Substitutions in a minibinder against a Streptomyces PRC-barrel domain-containing protein

The target is a PRC-barrel domain-containing protein from Streptomyces.

Target sequence: MLFSEARGRPVIDLATAEAVGTISTCTLAGSPARITGLRLKAKGRARPEVDWDRIHAFGSDAVTVDAGDRIRDERDIEPSDPAHSRHDPLDKPVLAETGAGGGTLMDIDFDEATGEVRHLITTDGRITGDHLLEVGSYATIVTD

Starting binder sequence: RRSRLLDVLYLERGNKYYEFYLFERSNGELIVFYIVVEGDEFVFSVEVYSDDLEDDYEDIIEEILDLLEEQ

Predicted starting complex, target first:
Amino acid sequence: MLFSEARGRPVIDLATAEAVGTISTCTLAGSPARITGLRLKAKGRARPEVDWDRIHAFGSDAVTVDAGDRIRDERDIEPSDPAHSRHDPLDKPVLAETGAGGGTLMDIDFDEATGEVRHLITTDGRITGDHLLEVGSYATIVTD
Amino acid sequence: RRSRLLDVLYLERGNKYYEFYLFERSNGELIVFYIVVEGDEFVFSVEVYSDDLEDDYEDIIEEILDLLEEQ
């Protein structure tokens, strides 16, 4: 499914039966190419982030999570935390590791059951998920 | 047959913030992809080194930083 189709879906914590927020963006990793977490829009200035492995069901009307108190705010992630190296790739440049331009990342085609990224959808075309090397703060880096 | 990630380094130096992404090509070449951030702006650059520099890419990074800090 396309990530743009998942945007705005409510995320409901099964432990509290309350909405945590709505899907705004995600984080990615390479080797293998996968969604590692969801970043949510919530009331006020909160920026909740939910790890992919805490998703109970990725439903068409809502995403349910079994997170309890494991929902983090992305603003509070310490530099030593592995999640600190995670970055939102959407609407940012795509660059080859050689420096060649790959357009802007517009959407992600992923498997809602596993989080596997099948394709990166850019203004310059589709890139197979196998080519994802790393997601940096300012660009997604792919192999040629 | 593909580049592989060797290391990622984040550091501040000279009022600038740097992100270094180090890749190794299948032919042994070292790719140093780096981003220089100053305020709200960033630029990126790529340096490619032959595999005869396989010893210590930290020295390569220091040379890049020293060059970028010079006037």
């Amino acid at each position: 499914m396309l990530f743009s189709e998942a945007r705005g879906r409510p995320v409901i914590d099964l432990a509290t039966a309350e909405a945590v927020g709505t899907i705004s963006t995600c984080t990615l990793a390479g080797s293998p190419a996968r969604i590692t977490g969801l970043r949510l829009k919530a009331k006020g200035r909160a920026r909740p982030e939910v790890d992919w492995d805490r998703i109970h069901a990725f439903g068409s009307d809502a995403v349910t999570v079994d997170a309890g108190d494991r929902i983090r705010d992305e603003r509070d992630i310490e530099p030593s935390d592995p999640a600190h190296s995670r970055h939102d790739p959407l609407d940012k440049p795509v660059l080859a590791e050689t420096g060649a331009g790959g357009g802007t990342l517009m959407d992600i085609d992923f498997d809602e059951a596993t989080g596997e990224v099948r394709h990166l959808i850019t203004t310059d075309g589709r890139i197979t998920g196998d080519h994802l090397l790393e997601v940096g703060s300012y660009a997604t880096i792919v192999t040629d | 047959r593909r580049s592989r990630l060797l290391d990622v380094l984040y550091l501040e130096r000279g009022n600038k913030y740097y992100e270094f992404y180090l890749f190794e090509r299948s032919n042994g070449e070292l790719i140093v992809f780096y981003i220089v951030v100053e305020g709200d702006e960033f630029v990126f650059s790529v340096e490619v080194y032959s595999d005869d520099l396989e010893d210590d890419y930290e020295d390569i990074i220091e040379e890049i930083l020293d060059l970028l800090e010079e006037q």

All structures and binding effects are predictions from modelled interfaces, not measurements.

The first mutant is F42W, in the binder's fourth strand, where Phe42 packs against target Tyr138. F42W is predicted to improve binding greatly and becomes the running best. Trp42 keeps the Tyr138 contact and adds target Pro93 and Leu95, suggesting that the larger ring covers more of this hydrophobic patch.

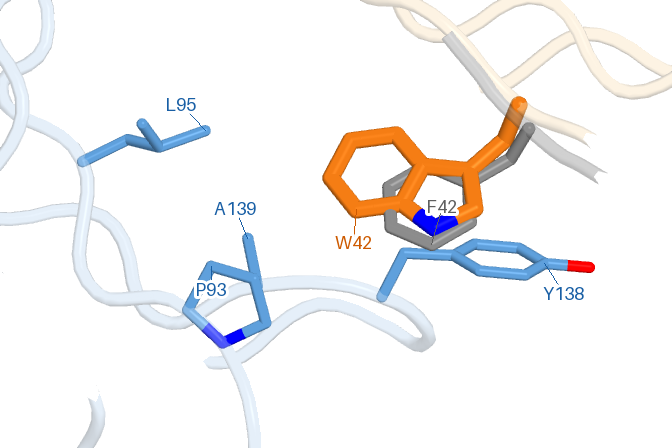
F42W (old side chain gray, new orange) with target Pro93, Leu95, Tyr138 and Ala139 (blue). The close-ups each come from a single predicted structure, whose polar contacts are dashed; only those that persist from model to model count as bonds in the text.

Y21N + F33Y alters strands two and three, where Tyr21 touches target Glu134, Gly136 and Ile141, and Phe33 touches target Leu95, Glu97 and Ile141. This mutant is predicted to be far less able to bind. No reliable pose emerges. Removing one ring and adding a hydroxyl to the other may both disfavor packing around Ile141.

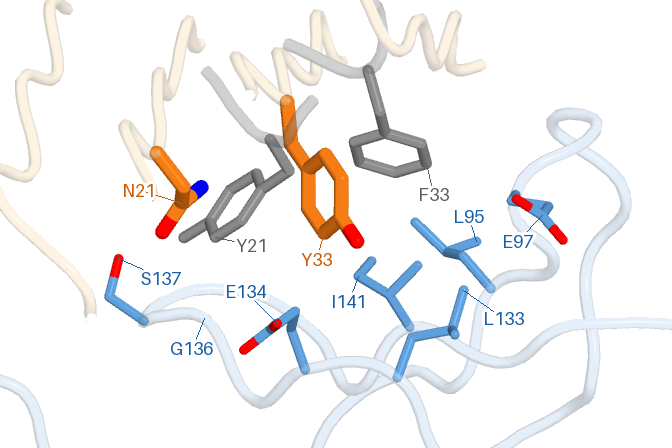
Y21N + F33Y with target Leu95, Glu97, Glu134, Gly136 and Ile141.

In S3N + F23V, loop residue Ser3 starts out hydrogen-bonded to target Glu97 and touching target Leu133, while Phe23, in strand two, meets both and target Ile141. The predicted verdict is strongly destabilizing for binding. The placement becomes uncertain, perhaps because valine cannot span the surface that the ring covers, although Asn3 may also contribute.

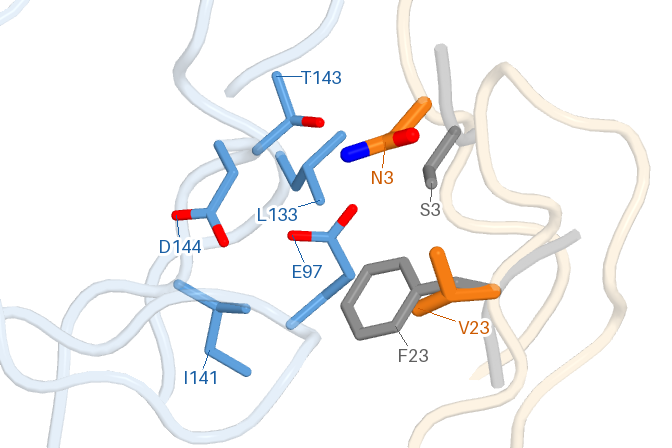
S3N + F23V, overlaid on the earlier pose, with target Glu97, Leu133 and Ile141.

E19F + I31Q replaces Glu19 of strand two, which hydrogen-bonds to target Ser137 and touches target Tyr138, and Ile31 of strand three, which rests against target Glu97. Judged against the running best, the pair confers greatly diminished predicted binding. The complex is poorly defined. Phenylalanine cannot supply the hydrogen bond, and glutamine may pack less well than isoleucine.

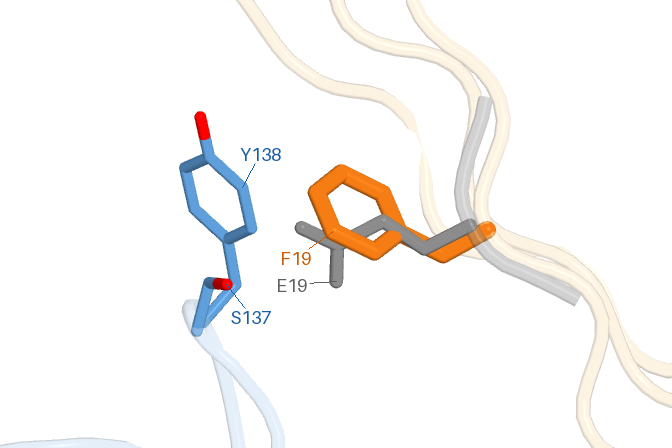
E19F, overlaid on the earlier pose, with target Ser137 and Tyr138.

F23V + F44I removes the Phe23 ring from target Glu97, Leu133 and Ile141, and the strand-four Phe44 ring from target Leu95 and Gly99. Per the model, binding moves sharply downward. No dependable arrangement is found, possibly because the shorter, branched side chains leave gaps.

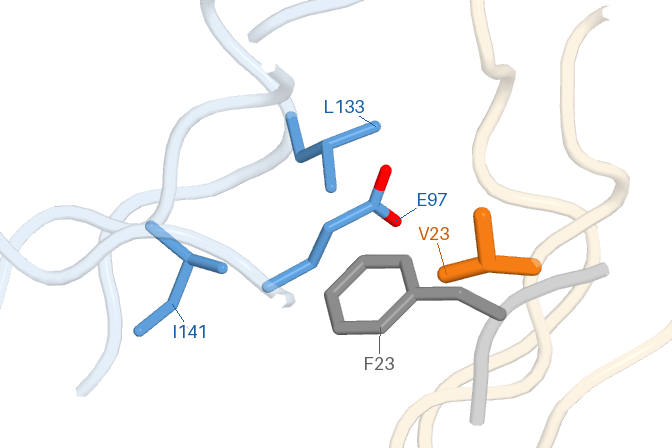
F23V with target Glu97, Leu133 and Ile141.

F23Y + I31M changes two binder residues that both touch target Glu97. It is expected to weaken binding severely. The pose is again unresolved. Position 23 may suit neither a smaller nor a more polar side chain, but the flexible Met31 could equally be responsible.

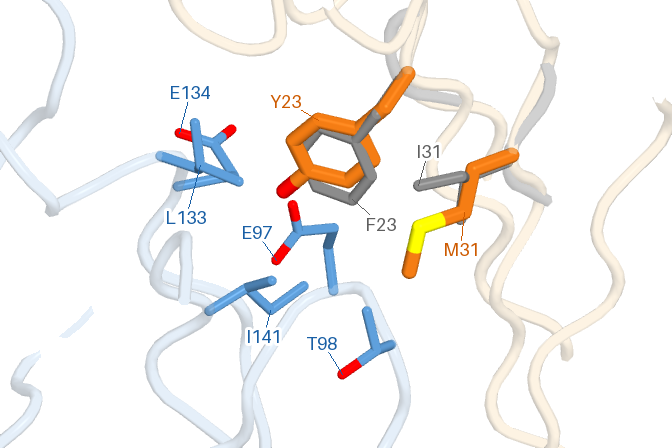
F23Y + I31M, overlaid on the earlier pose, with target Glu97, Thr98, Leu133 and Ile141.

F44H + Y57V pairs Phe44, which lies against target Leu95 and Gly99, with helix residue Tyr57, which has no lasting target contact. The pair is predicted to improve binding, and both substitutions are carried forward. His44 retains the packing and hydrogen-bonds to the Gly99 backbone, while binder Arg2 gains packing and a backbone hydrogen bond at target Asp130. A polar ring plausibly suits this exposed backbone, though Val57, still without steady contact, could help indirectly.

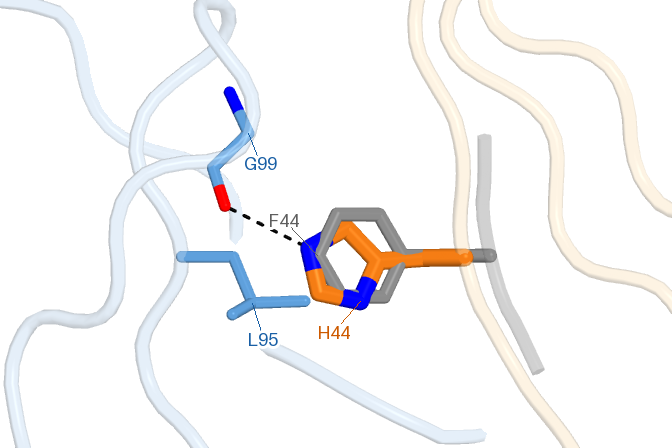
F44H with target Leu95 and Gly99.

E19T + Y21W replaces the binder's partners for target Ser137 and Tyr138 (Glu19) and for target Glu134, Gly136 and Ile141 (Tyr21). This mutant is computed to be much less able to bind. It has no trustworthy pose. Threonine may be too short to reach Ser137, and tryptophan too bulky beside Gly136.

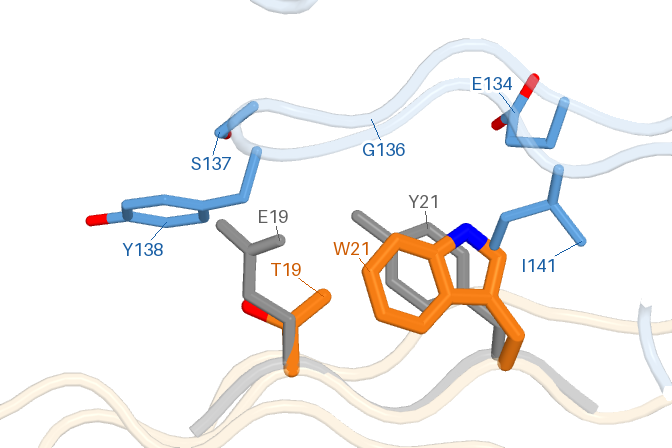
E19T + Y21W, overlaid on the earlier pose, with target Glu134, Gly136, Ser137 and Tyr138.

Y10K + Y21F alters Tyr10 of strand one, which grazes target His87, and removes the hydroxyl of Tyr21, which packs against target Glu134, Gly136 and Ile141. The computed verdict is strongly destabilizing for binding. Phe21 nevertheless keeps those contacts, Lys10 hydrogen-bonds to His87, and binder Glu19 trades its packing on target Tyr138 for closer contact with target Ser137. These small shifts do not explain so large a loss.

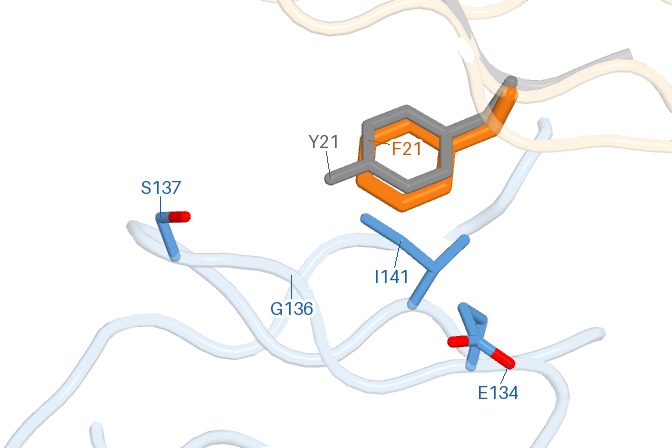
Y21F with target Glu134, Gly136, Ser137 and Ile141.

I31M + F33W changes strand three, where Ile31 touches target Glu97 and Phe33 meets target Leu95, Glu97 and Ile141. Against the running best, it confers greatly diminished predicted binding. The binder cannot be placed with confidence. Tryptophan may crowd the site, although Met31 is shared with an earlier unfavorable mutant.

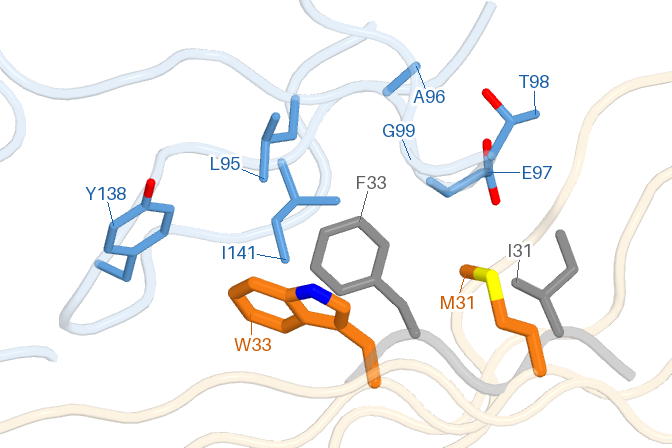
I31M + F33W with target Leu95, Glu97, Thr98 and Ile141.

Y17I + F23V affects strand two, where Tyr17 brushes target Tyr138 and Phe23 covers target Glu97, Leu133 and Ile141. Modelled binding moves steeply downward, with no reliable pose. Every mutant containing F23V behaves this way, which implicates the lost ring without isolating it.

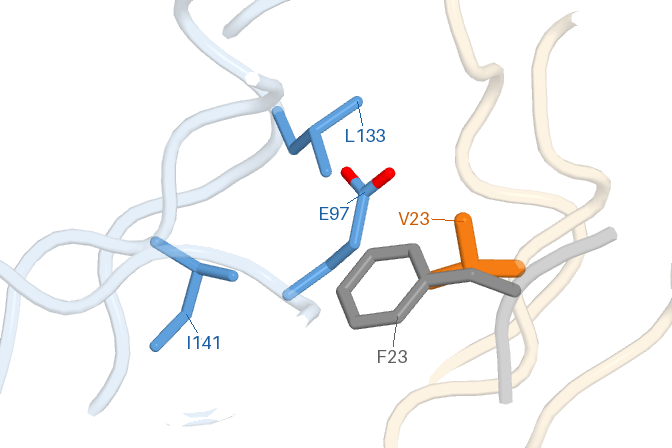
F23V with target Glu97, Leu133 and Ile141.

R2K + Y17L replaces loop residue Arg2, which packs against target Asp130 and hydrogen-bonds to its backbone, and Tyr17, in marginal contact with target Tyr138. It is expected to weaken binding. Lys2 lies against target Thr143 instead, and Leu17 makes no persistent contact. The lost hydrogen bond may account for the decline, as may the lost ring.

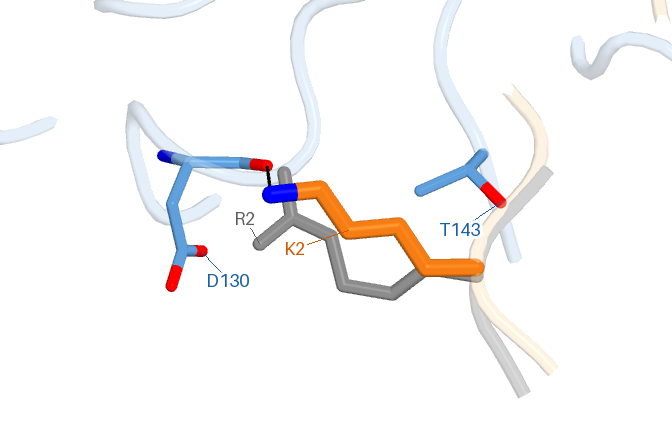
R2K with target Asp130 and Thr143.

E19Y + R25Q alters Glu19, the partner of target Ser137 and Tyr138, and Arg25, also in strand two, which only skims target Thr98. It is predicted to impair binding severely. The pose is undetermined. All replacements of Glu19 accompany large predicted losses, suggesting a need for its carboxylate, although each comes with another substitution.

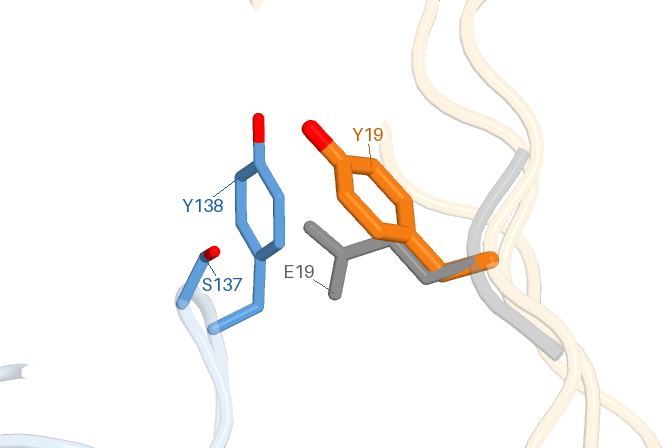
E19Y, overlaid on the earlier pose, with target Ser137 and Tyr138.

S3T + L5K changes Ser3, which hydrogen-bonds to target Glu97 and touches target Leu133, and Leu5 of strand one, which lies against target Glu134. This mutant is predicted to be better able to bind and becomes the running best. Thr3 preserves the serine's contacts, Lys5 adds a salt bridge to Glu134, and binder Arg25 forms another with Glu97. Binder Arg2 leaves target Asp130, and binder Phe23 loses Glu97. Charge pairing with the two glutamates likely outweighs these losses, though the substitutions are not tested separately.

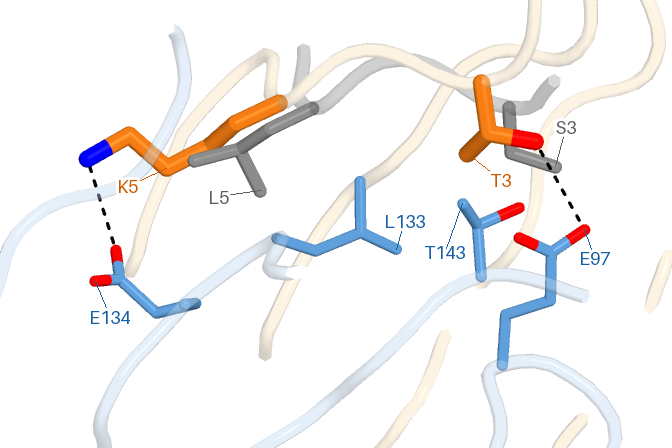
S3T + L5K with target Glu97, Leu133, Glu134 and Thr143.

R1G removes the side chain of the binder's N-terminal Arg1, which has no stable target contact. The predicted verdict is roughly neutral for binding, and the substitution is not retained. Gly1 only grazes target Thr143 and Asp144, consistent with a terminus that contributes little.

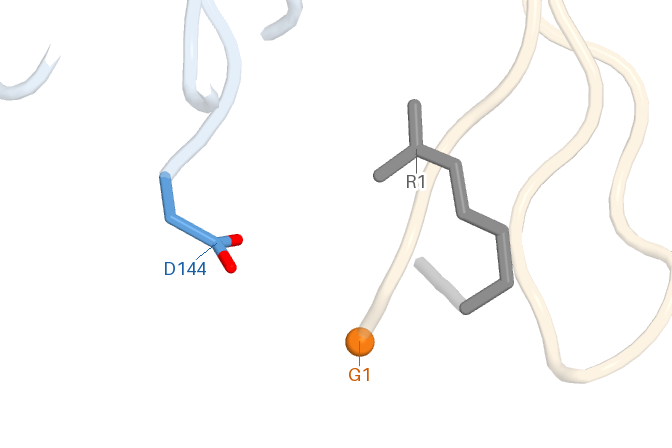
R1G, with the old binder overlaid on the new pose, beside target Asp144.

F33L + L65F combines Phe33, which contacts target Leu95, Glu97 and Ile141, with helix residue Leu65, which lacks a steady contact. Judged against the running best, it confers much diminished predicted binding. Leu33 reaches only Ile141, and Phe65 gains no partner. Binder Thr3, Glu19 and Phe23 add contacts with target Thr143, Ser137 and Glu97, respectively, but these apparently cannot replace the ring. Phe65 might also disturb the binder's fold.

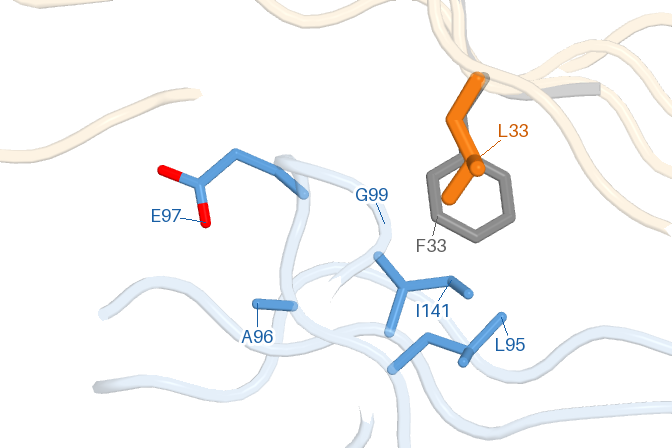
F33L with target Leu95, Glu97 and Ile141.

R13K + I35F alters Arg13 of strand one, without a consistent target contact, and Ile35 of strand three, which touches target Tyr138. Per the model, binding moves downward. Lys13 remains unengaged, while Phe35 adds target Leu95 and Ala139 and binder Trp42 loses Leu95. The new ring may therefore compete with the tryptophan for the same surface.

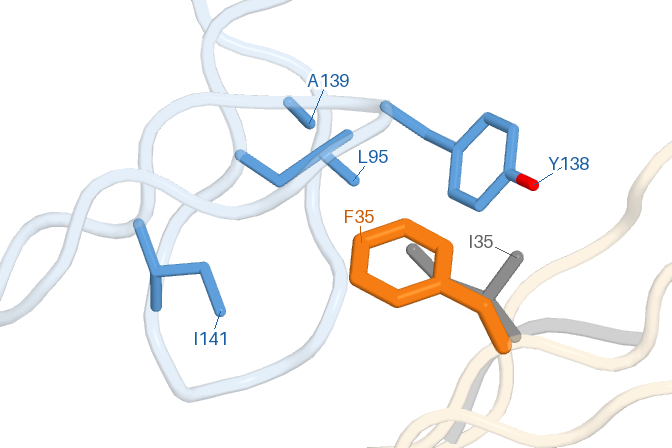
I35F with target Leu95, Tyr138, Ala139 and Ile141.

Y10K + F33L replaces Tyr10, lightly touching target Ser85 and His87, and Phe33, packed against target Leu95, Glu97 and Ile141. It is expected to weaken binding greatly. No credible pose results. Both substitutions appear in earlier unfavorable mutants, so either may be responsible.

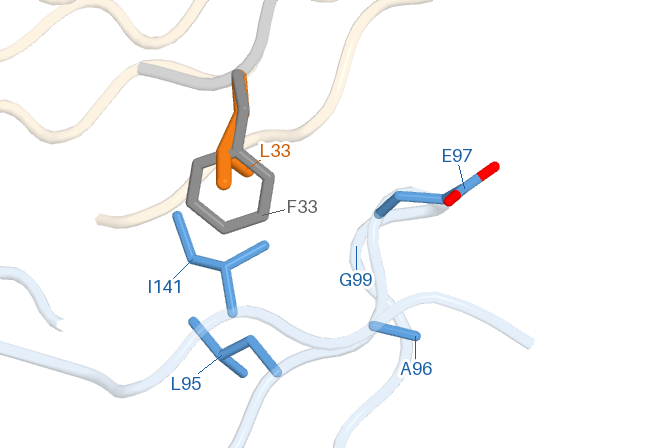
F33L, overlaid on the earlier pose, with target Leu95, Glu97 and Ile141.

G39D + L67K introduces charges at loop residue Gly39 and helix residue Leu67, neither in regular contact with the target. It is predicted to make little difference to binding and is not retained. Neither new side chain engages the target, which likely explains the result.

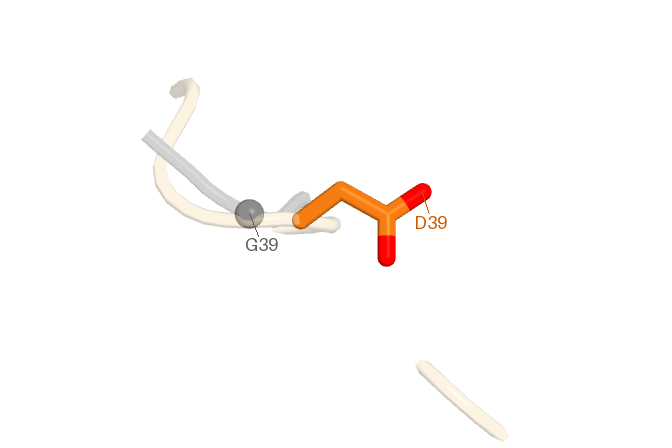
G39D, with no target residue close enough to be drawn.

The best design overall carries S3T + L5K + F42W + F44H + Y57V. It is predicted to bind far better than the starting binder, with a confidently modelled interface.

Final binder sequence: RRTRKLDVLYLERGNKYYEFYLFERSNGELIVFYIVVEGDEWVHSVEVYSDDLEDDVEDIIEEILDLLEEQ

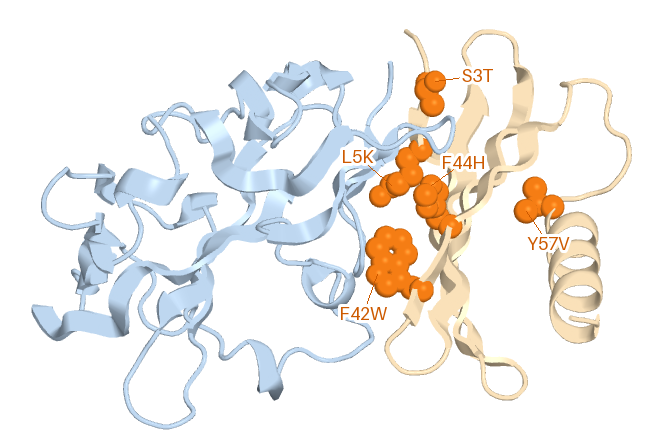
The final complex, with the target pale blue, the binder pale orange and the substituted side chains as orange spheres.

The predictions favor a binder sheet that lays aromatic rings over target Leu95, Leu133, Tyr138 and Ile141. Binder Tyr21, Phe23 and Phe33 converge on Ile141 and appear best left unchanged. Position 42 favors tryptophan, the only gain traced to a single substitution, with the compact Ile35 and Val37 alongside it on Tyr138. Binder Ile31 and Val46 extend the packing to target Glu97 and Thr98.

Around this core, the predictions favor matched polar groups on the binder: a small hydroxyl side chain at position 3 and Arg25 for target Glu97, Lys5 for target Glu134, Glu19 for target Ser137, and His44 for the backbone of target Gly99. They disfavor resizing the central rings or changing their polarity, replacing Glu19 or Ile31, placing lysine at position 10, and crowding Trp42, although these cautions all rest on paired substitutions. The tested changes at binder positions 1, 39 and 67 have little predicted effect.